Side-chain changes in a minibinder against a bacterial RNA recognition motif

A tryptophan near the start of the chain is the most distinctive residue of the site considered here, which spans several strands and their neighbouring loops. The target is an RNA recognition motif domain-containing protein from Niveibacterium, possibly a single domain of it, and the binder is a helical protein of 89 residues. All structures and binding changes below are computational predictions, not observations.

The target sequence is: MSLWIANINPEATDDDIRELVRKYCGIEVPEIRREPGDGTRPAAQLIFPDVNNTVLQEFQKRLHGMFWKERTISVQIM

The starting binder is: NNMSEEEREELIKRAVMIMYQEAASLAEEAGLPPPTPEHVSRALRELRREYRSMEDIKRIFERFLRRVGIRDESKIEKAKERLERALSQ

In silico complex, binder last:
């Protein structure tokens, strides 16, 4: 199971993303896969091998639509 | 035939990520909200159920664009071509 976060500030680092998830979801992200796309709406896939869908839905509710690093991020469960 | 279930799932996820990016860009141009989580989850379910070929992906993408509110036929057709091109790389 994974979360996909879109519209990430291009300057955000993996550590910034880990801090975001730690602060609002209380968990460490085991693996981040970056998706640059065409550069206008960078995204990242956050891999959670041991997290069930109900917990991912809670994470999505906490993060989706948040204004973070000058952008409103979009969060989808994958 | 040679695609493993894991490879199929990865292709589907990559397709949905591209679909989102294209739809979000078009929605912004049209003054519409970006795709919602419900739009995305539905597209994932449709792809998991229906995908057999690129034509299925393009058909599902067109449905996705229309649900988001994209109505410009020329933009829809060009977006489908870009999706196919991106998935073929």
């Amino acid at each position: 199971m994974s979360l996909w976060i879109a519209n990430i500030n291009p300057e955000a680092t993996d550590d910034d993303i880990r801090e975001l998830v730690r602060k609002y979801c209380g968990i460490e992200v085991p693996e981040i896969r970056r998706e640059p796309g065409d550069g206008t709406r960078p995204a990242a896939q956050l891999i959670f091998p041991d997290v069930n869908n109900t917990v991912l839905q809670e994470f999505q509710k906490r993060l989706h639509g948040m204004f973070w690093k000058e952008r409103t991020i979009s969060v989808q469960i994958m | 035939n040679n695609m493993s279930e894991e490879e199929r799932e990865e292709l589907i996820k990559r397709a949905v990520m591209i679909m989102y990016q294209e739809a979000a860009s078009l929605a912004e141009e049209a003054g519409l909200p970006p795709p919602t989580p419900e739009h995305v989850s539905r597209a994932l379910r449709e792809l998991r159920r229906e995908y057999r070929s690129m034509e299925d992906i393009k058909r599902i993408f067109e449905r996705f664009l229309r649900r988001v509110g994209i109505r410009d036929e020329s933009k829809i057709e060009k977006a489908k071509e870009r999706l196919e091109r991106a998935l073929s790389q």

Each round applies one or two swaps to the current lead, the best design so far. The starting binder cannot be placed reliably on the target, so its residues have no assignable contacts.

Round 1 tries A24T+L44I, putting β-branched side chains into the binder's first and second helices. Predicted affinity decreases, and placement remains uncertain. Such residues suit helices less well, which may contribute.

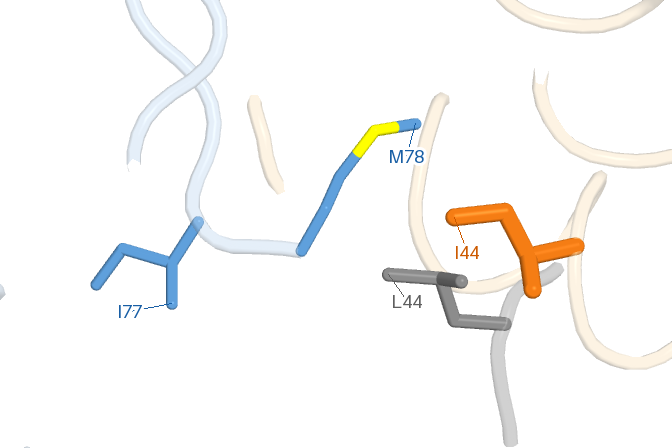
L44I beside target I77 and M78, with the old side chain gray, the new one orange and target residues blue. Only one of the repeated predictions is pictured each time, with dashes for its possible hydrogen bonds; the discussion ignores those that don't recur across predictions.

Round 2 enlarges a small polar residue of the first helix with S25Y. Computed affinity is reduced, and no dependable pose emerges to explain why.

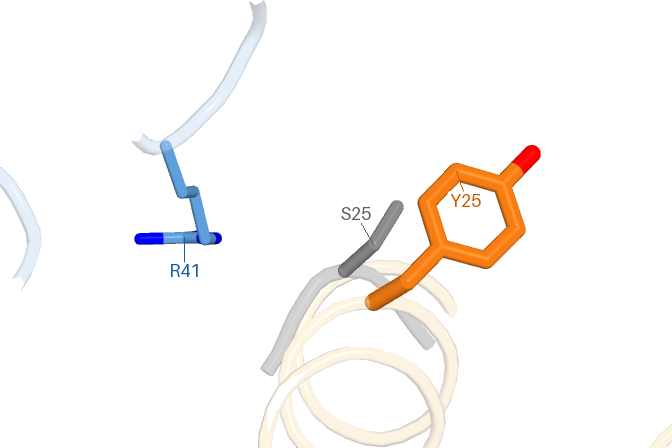
S25Y beside target R41.

Round 3, M17H+Y20G, replaces two large side chains on that helix. Per the model, the pair probably impairs recognition. The binder is still unplaced, though losing so much nonpolar surface is a plausible cost.

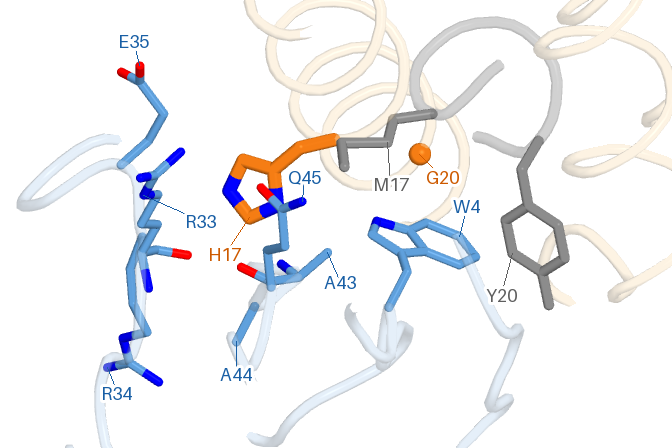
M17H+Y20G with target residues including W4, R33, E35, A43 and Q45.

Round 4 reverses a charge on the first helix with E10K. The variant is expected to bind more loosely, with no contacts to account for it.

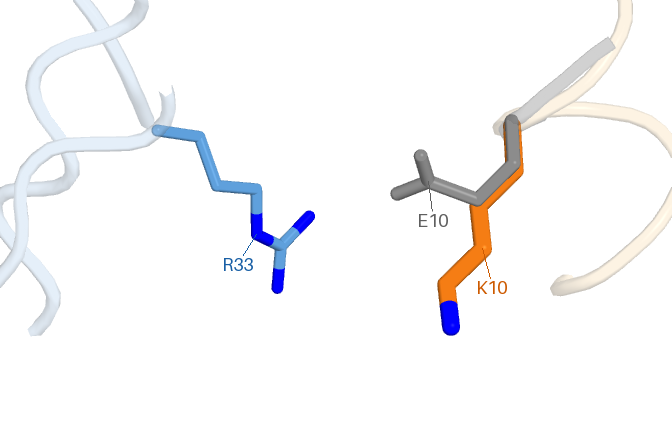
E10K beside target R33.

Round 5, E10D+E28L, shortens one glutamate of that helix and makes another nonpolar. This is a weaker predicted hit than the current lead. It too lacks a settled pose, and neither swap can be singled out.

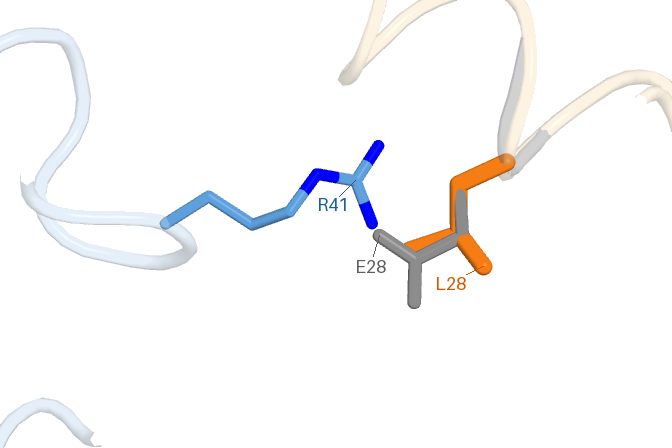
E28L beside target R41, with the old binder laid onto the new pose.

Round 6 places P37N in the second helix. Modelled binding is about the same and the pose remains unresolved, so the swap is not kept.

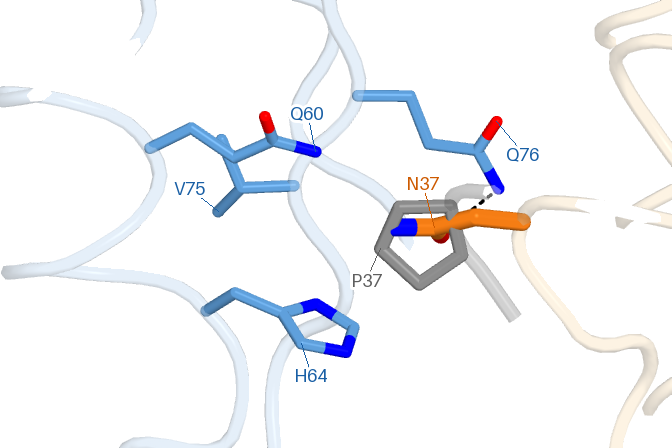
P37N with target Q60, H64, V75 and Q76.

Round 7 makes a leucine of that helix polar with L44Q. Predicted affinity falls, without a reliable pose. Both variants altering L44 have fared worse, suggesting that leucine suits the position.

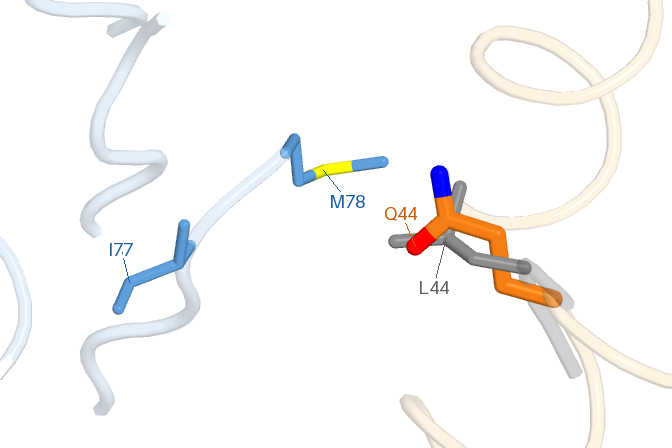
L44Q beside target I77 and M78.

Round 8, S25D+P34E, adds acids to the first helix and the following loop. Computed affinity improves, and the pair enters the current lead. The binder now has a defined pose: D25 forms a salt bridge with target R41 and a hydrogen bond to target T40, despite lying near the like charge of target D38. E34 only grazes target R41 and S74. Added negative charge around the arginine may help, but the credit belongs to the swaps jointly.

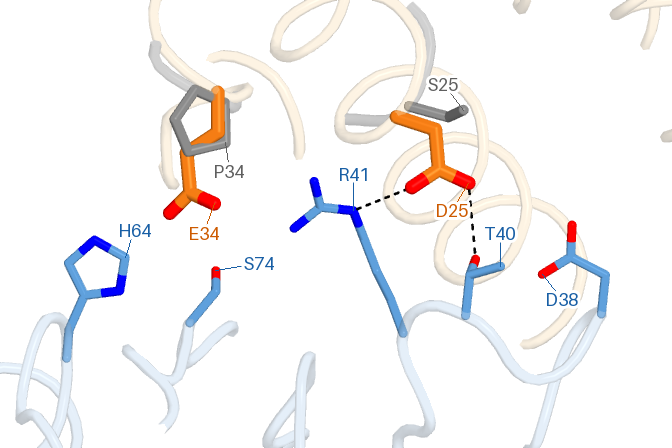
S25D+P34E with target D38, T40, R41, H64 and S74.

Round 9 tries P33A at a loop proline with no steady target contact. The model suggests that recognition suffers, and the pose becomes uncertain. Contacts do not explain this, although proline may stiffen the loop usefully.

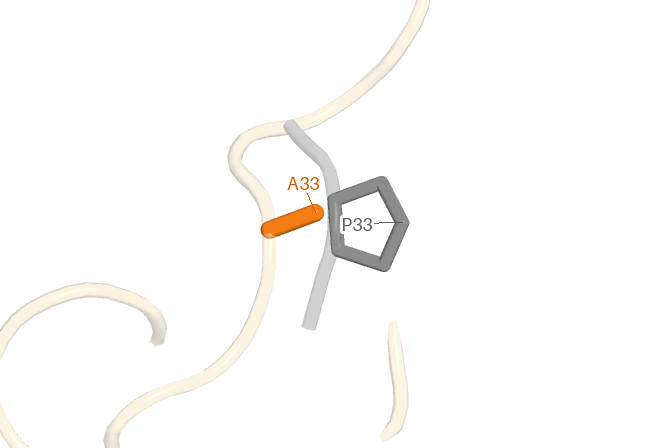
P33A, with no target residue close enough to be drawn.

Round 10, P37K, replaces a proline that rests against target H64. The binder is expected to bind far more loosely and loses its defined pose. Since asparagine made little difference here, albeit in an unplaced design, lysine's length or charge may matter more than the loss of proline.

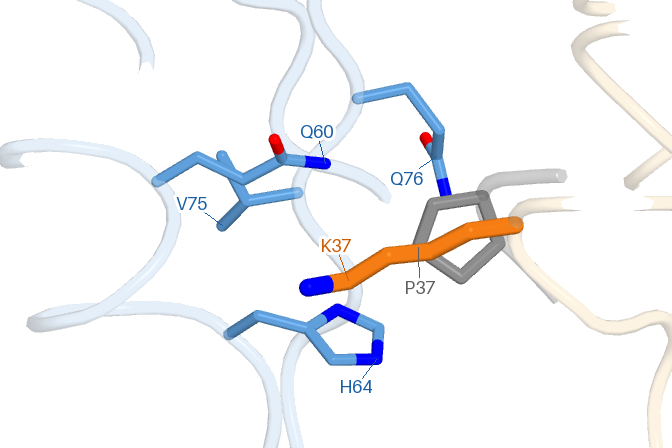
P37K with target Q60, H64, V75 and Q76.

Round 11 introduces Q21L in the first helix, where the glutamine hydrogen-bonds to the backbone of target E35 and R41. The result is a far weaker predicted hit, with no reliable placement. Leucine is similar in size but cannot make those bonds, which probably anchor the helix.

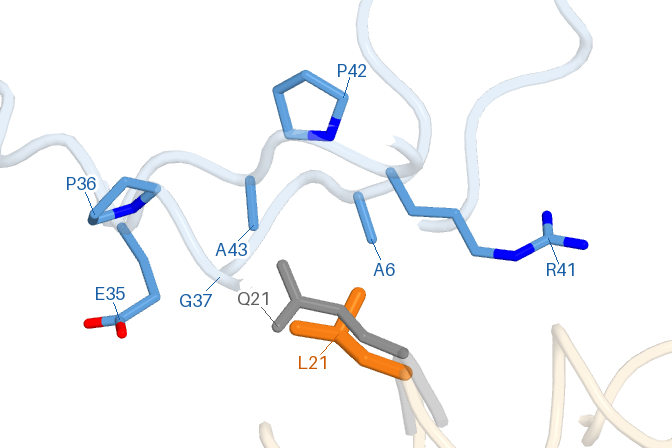
Q21L with target E35, P36, G37, R41, P42 and A43.

Round 12, E28Q, neutralises a binder glutamate that forms a salt bridge with target R41. Modelled binding weakens and the pose is no longer secure. Glutamine retains the shape, so charge is the likely requirement.

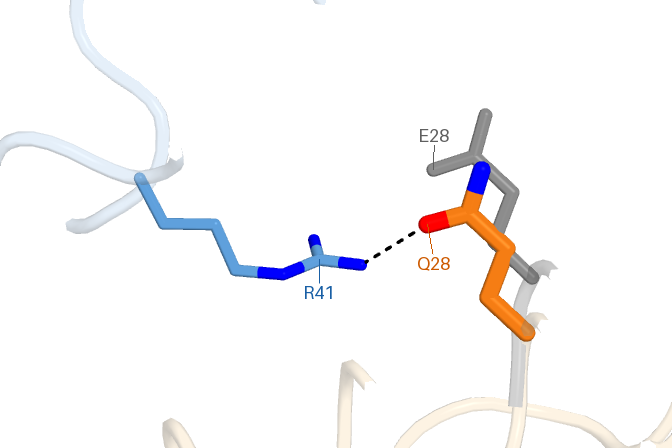
E28Q beside target R41.

Round 13 tries A24E, where the alanine lies against target R41 and hydrogen-bonds to it through the binder's backbone. Predicted affinity declines, leaving no trustworthy pose. Even a complementary charge probably cannot offset added bulk so close to the arginine, a reading consistent with the earlier variant containing A24T.

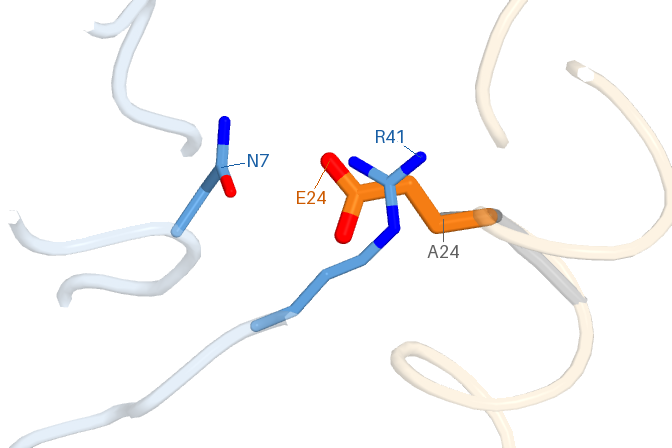
A24E near target N7 and R41, with the variant laid onto the earlier design's pose.

Round 14, Q21V, returns to the glutamine bonded to the backbone of target E35 and R41. Computed affinity is greatly reduced and the pose dissolves. Two nonpolar side chains of different sizes give the same result, pointing to the missing amide.

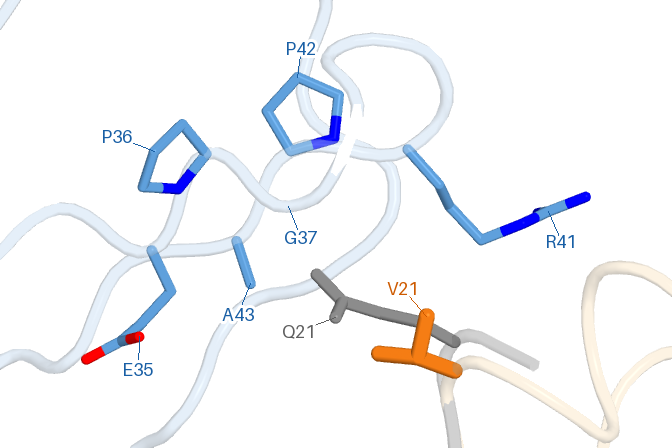
Q21V with target E35, P36, G37, R41, P42 and A43.

Round 15, D25Q, replaces the aspartate that bonds to target T40 and R41 near target D38. Per the model, recognition probably stays intact, and the current lead retains D25. Glutamine only brushes target T40 and R41, so relief of the repulsion from target D38 may balance the lost bonds. An acid here appears dispensable.

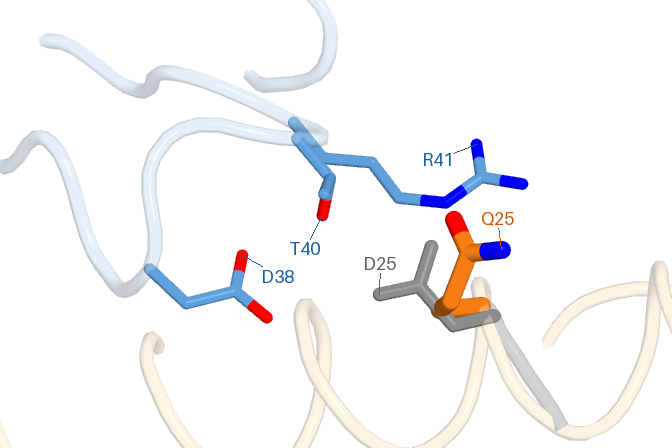
D25Q with target D38, T40 and R41.

Round 16 introduces A86I in the fourth helix, at an alanine without steady target contact. The variant is predicted to bind much more tightly and becomes the current lead. I86 packs against target G37 and D38. Elsewhere, binder Q21 and D25 gain packing against target R41, and binder V40 against target M78. The larger side chain apparently reaches a loop that alanine cannot, seating the whole binder more closely.

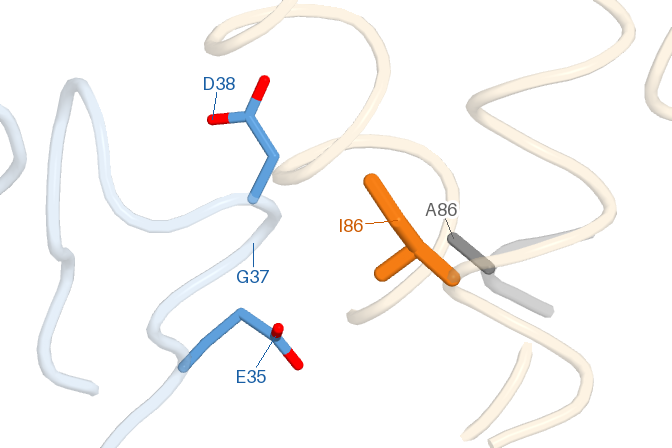
A86I with target E35, G37 and D38.

Round 17 combines K13G+Y20W in the first helix. K13 packs against target M78 and hydrogen-bonds to its backbone, while Y20 contacts target A6 and S74, hydrogen-bonding to the serine. This is a far weaker predicted hit. G13 scarcely meets target W4 and M78, and W20 lies against target A6, R41 and S74 without the hydrogen bond. The packing gained by binder Q21, D25 and V40 also disappears. Either the lost lysine or the bulkier ring could be responsible.

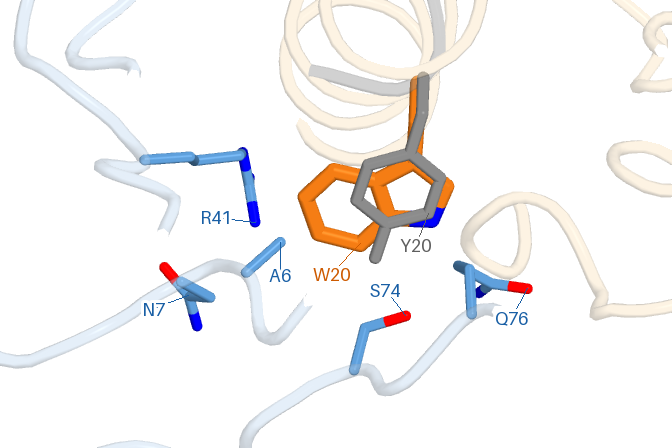
Y20W with target A6, N7, R41, S74 and Q76.

Round 18, E22R, reverses the charge of a first-helix glutamate lying near target D38. Modelled binding improves, and the swap joins the current lead. R22 forms a salt bridge with target D38, and binder E34 gains one with target R41. Turning a repulsion into an attraction is the likely reason.

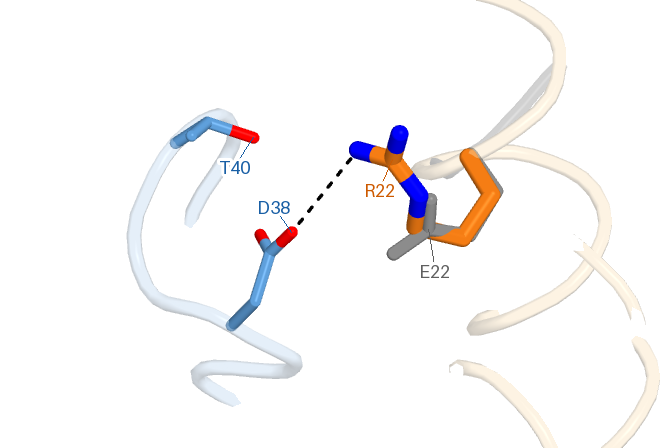
E22R with target D38 and T40.

Round 19, I18E, replaces a first-helix isoleucine that packs against target E35. Predicted affinity drops sharply. E18 makes no lasting contact, binder R14 loses its packing and salt bridge with target E35, and binder K13 leaves target W4. The two glutamates probably repel, loosening this stretch of helix.

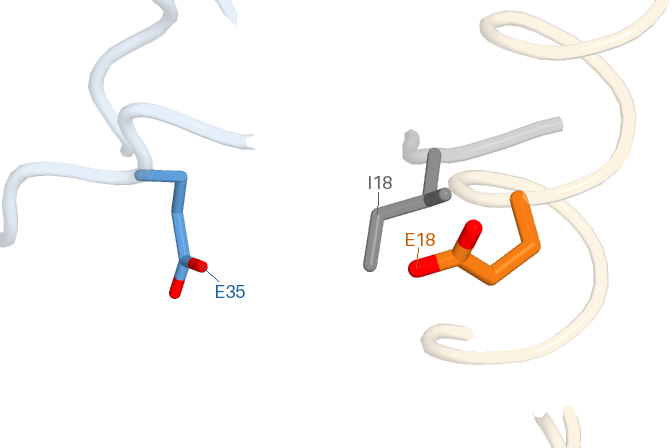
I18E beside target E35.

The best design overall carries E22R+S25D+P34E+A86I, has a confidently modelled interface and is predicted to bind far better than the start. Its sequence is: NNMSEEEREELIKRAVMIMYQRAADLAEEAGLPEPTPEHVSRALRELRREYRSMEDIKRIFERFLRRVGIRDESKIEKAKERLERILSQ

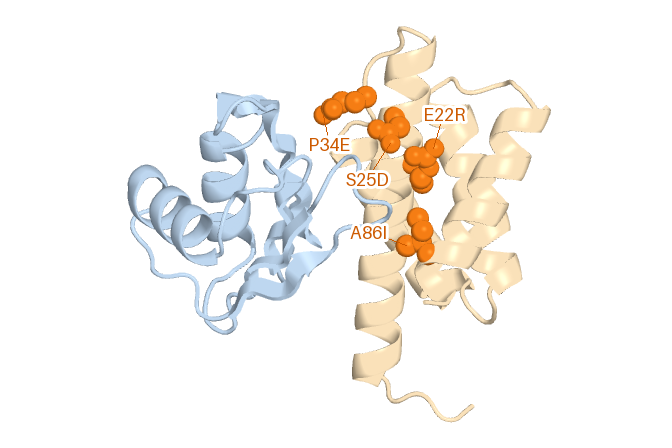
The final complex, with the target pale blue, the binder pale orange and side chains that differ from the start as orange spheres.

The predictions favor a binder whose first helix meets both the target's strands and its loop from P36 to P42. At the loop, they favor glutamine at binder position 21 for bonding to the target backbone, a small residue at 24, and glutamate at 28 against target R41, supported by binder E34. Position 25 accepts aspartate or glutamine. Target D38 is best met with positive charge, from binder R22 and the untested R82, and with isoleucine at 86 packed against the loop. Target E35 suits a nonpolar residue at 18 beside binder R14.

On the strands, the model places binder M17 against target W4, A6, A43 and M78, with binder K13, V16, V40 and L44 also around target M78. Binder Y20 bonds to target S74, and binder E10 to target R33 and Q45. These roles rest mainly on the final structure, since those positions were changed in pairs, in unplaced designs or not at all. The predictions disfavor nonpolar residues at 21, acids at 18 or 22, added bulk at 24, loss of the charge at 28, alanine in place of P33 and lysine at 37.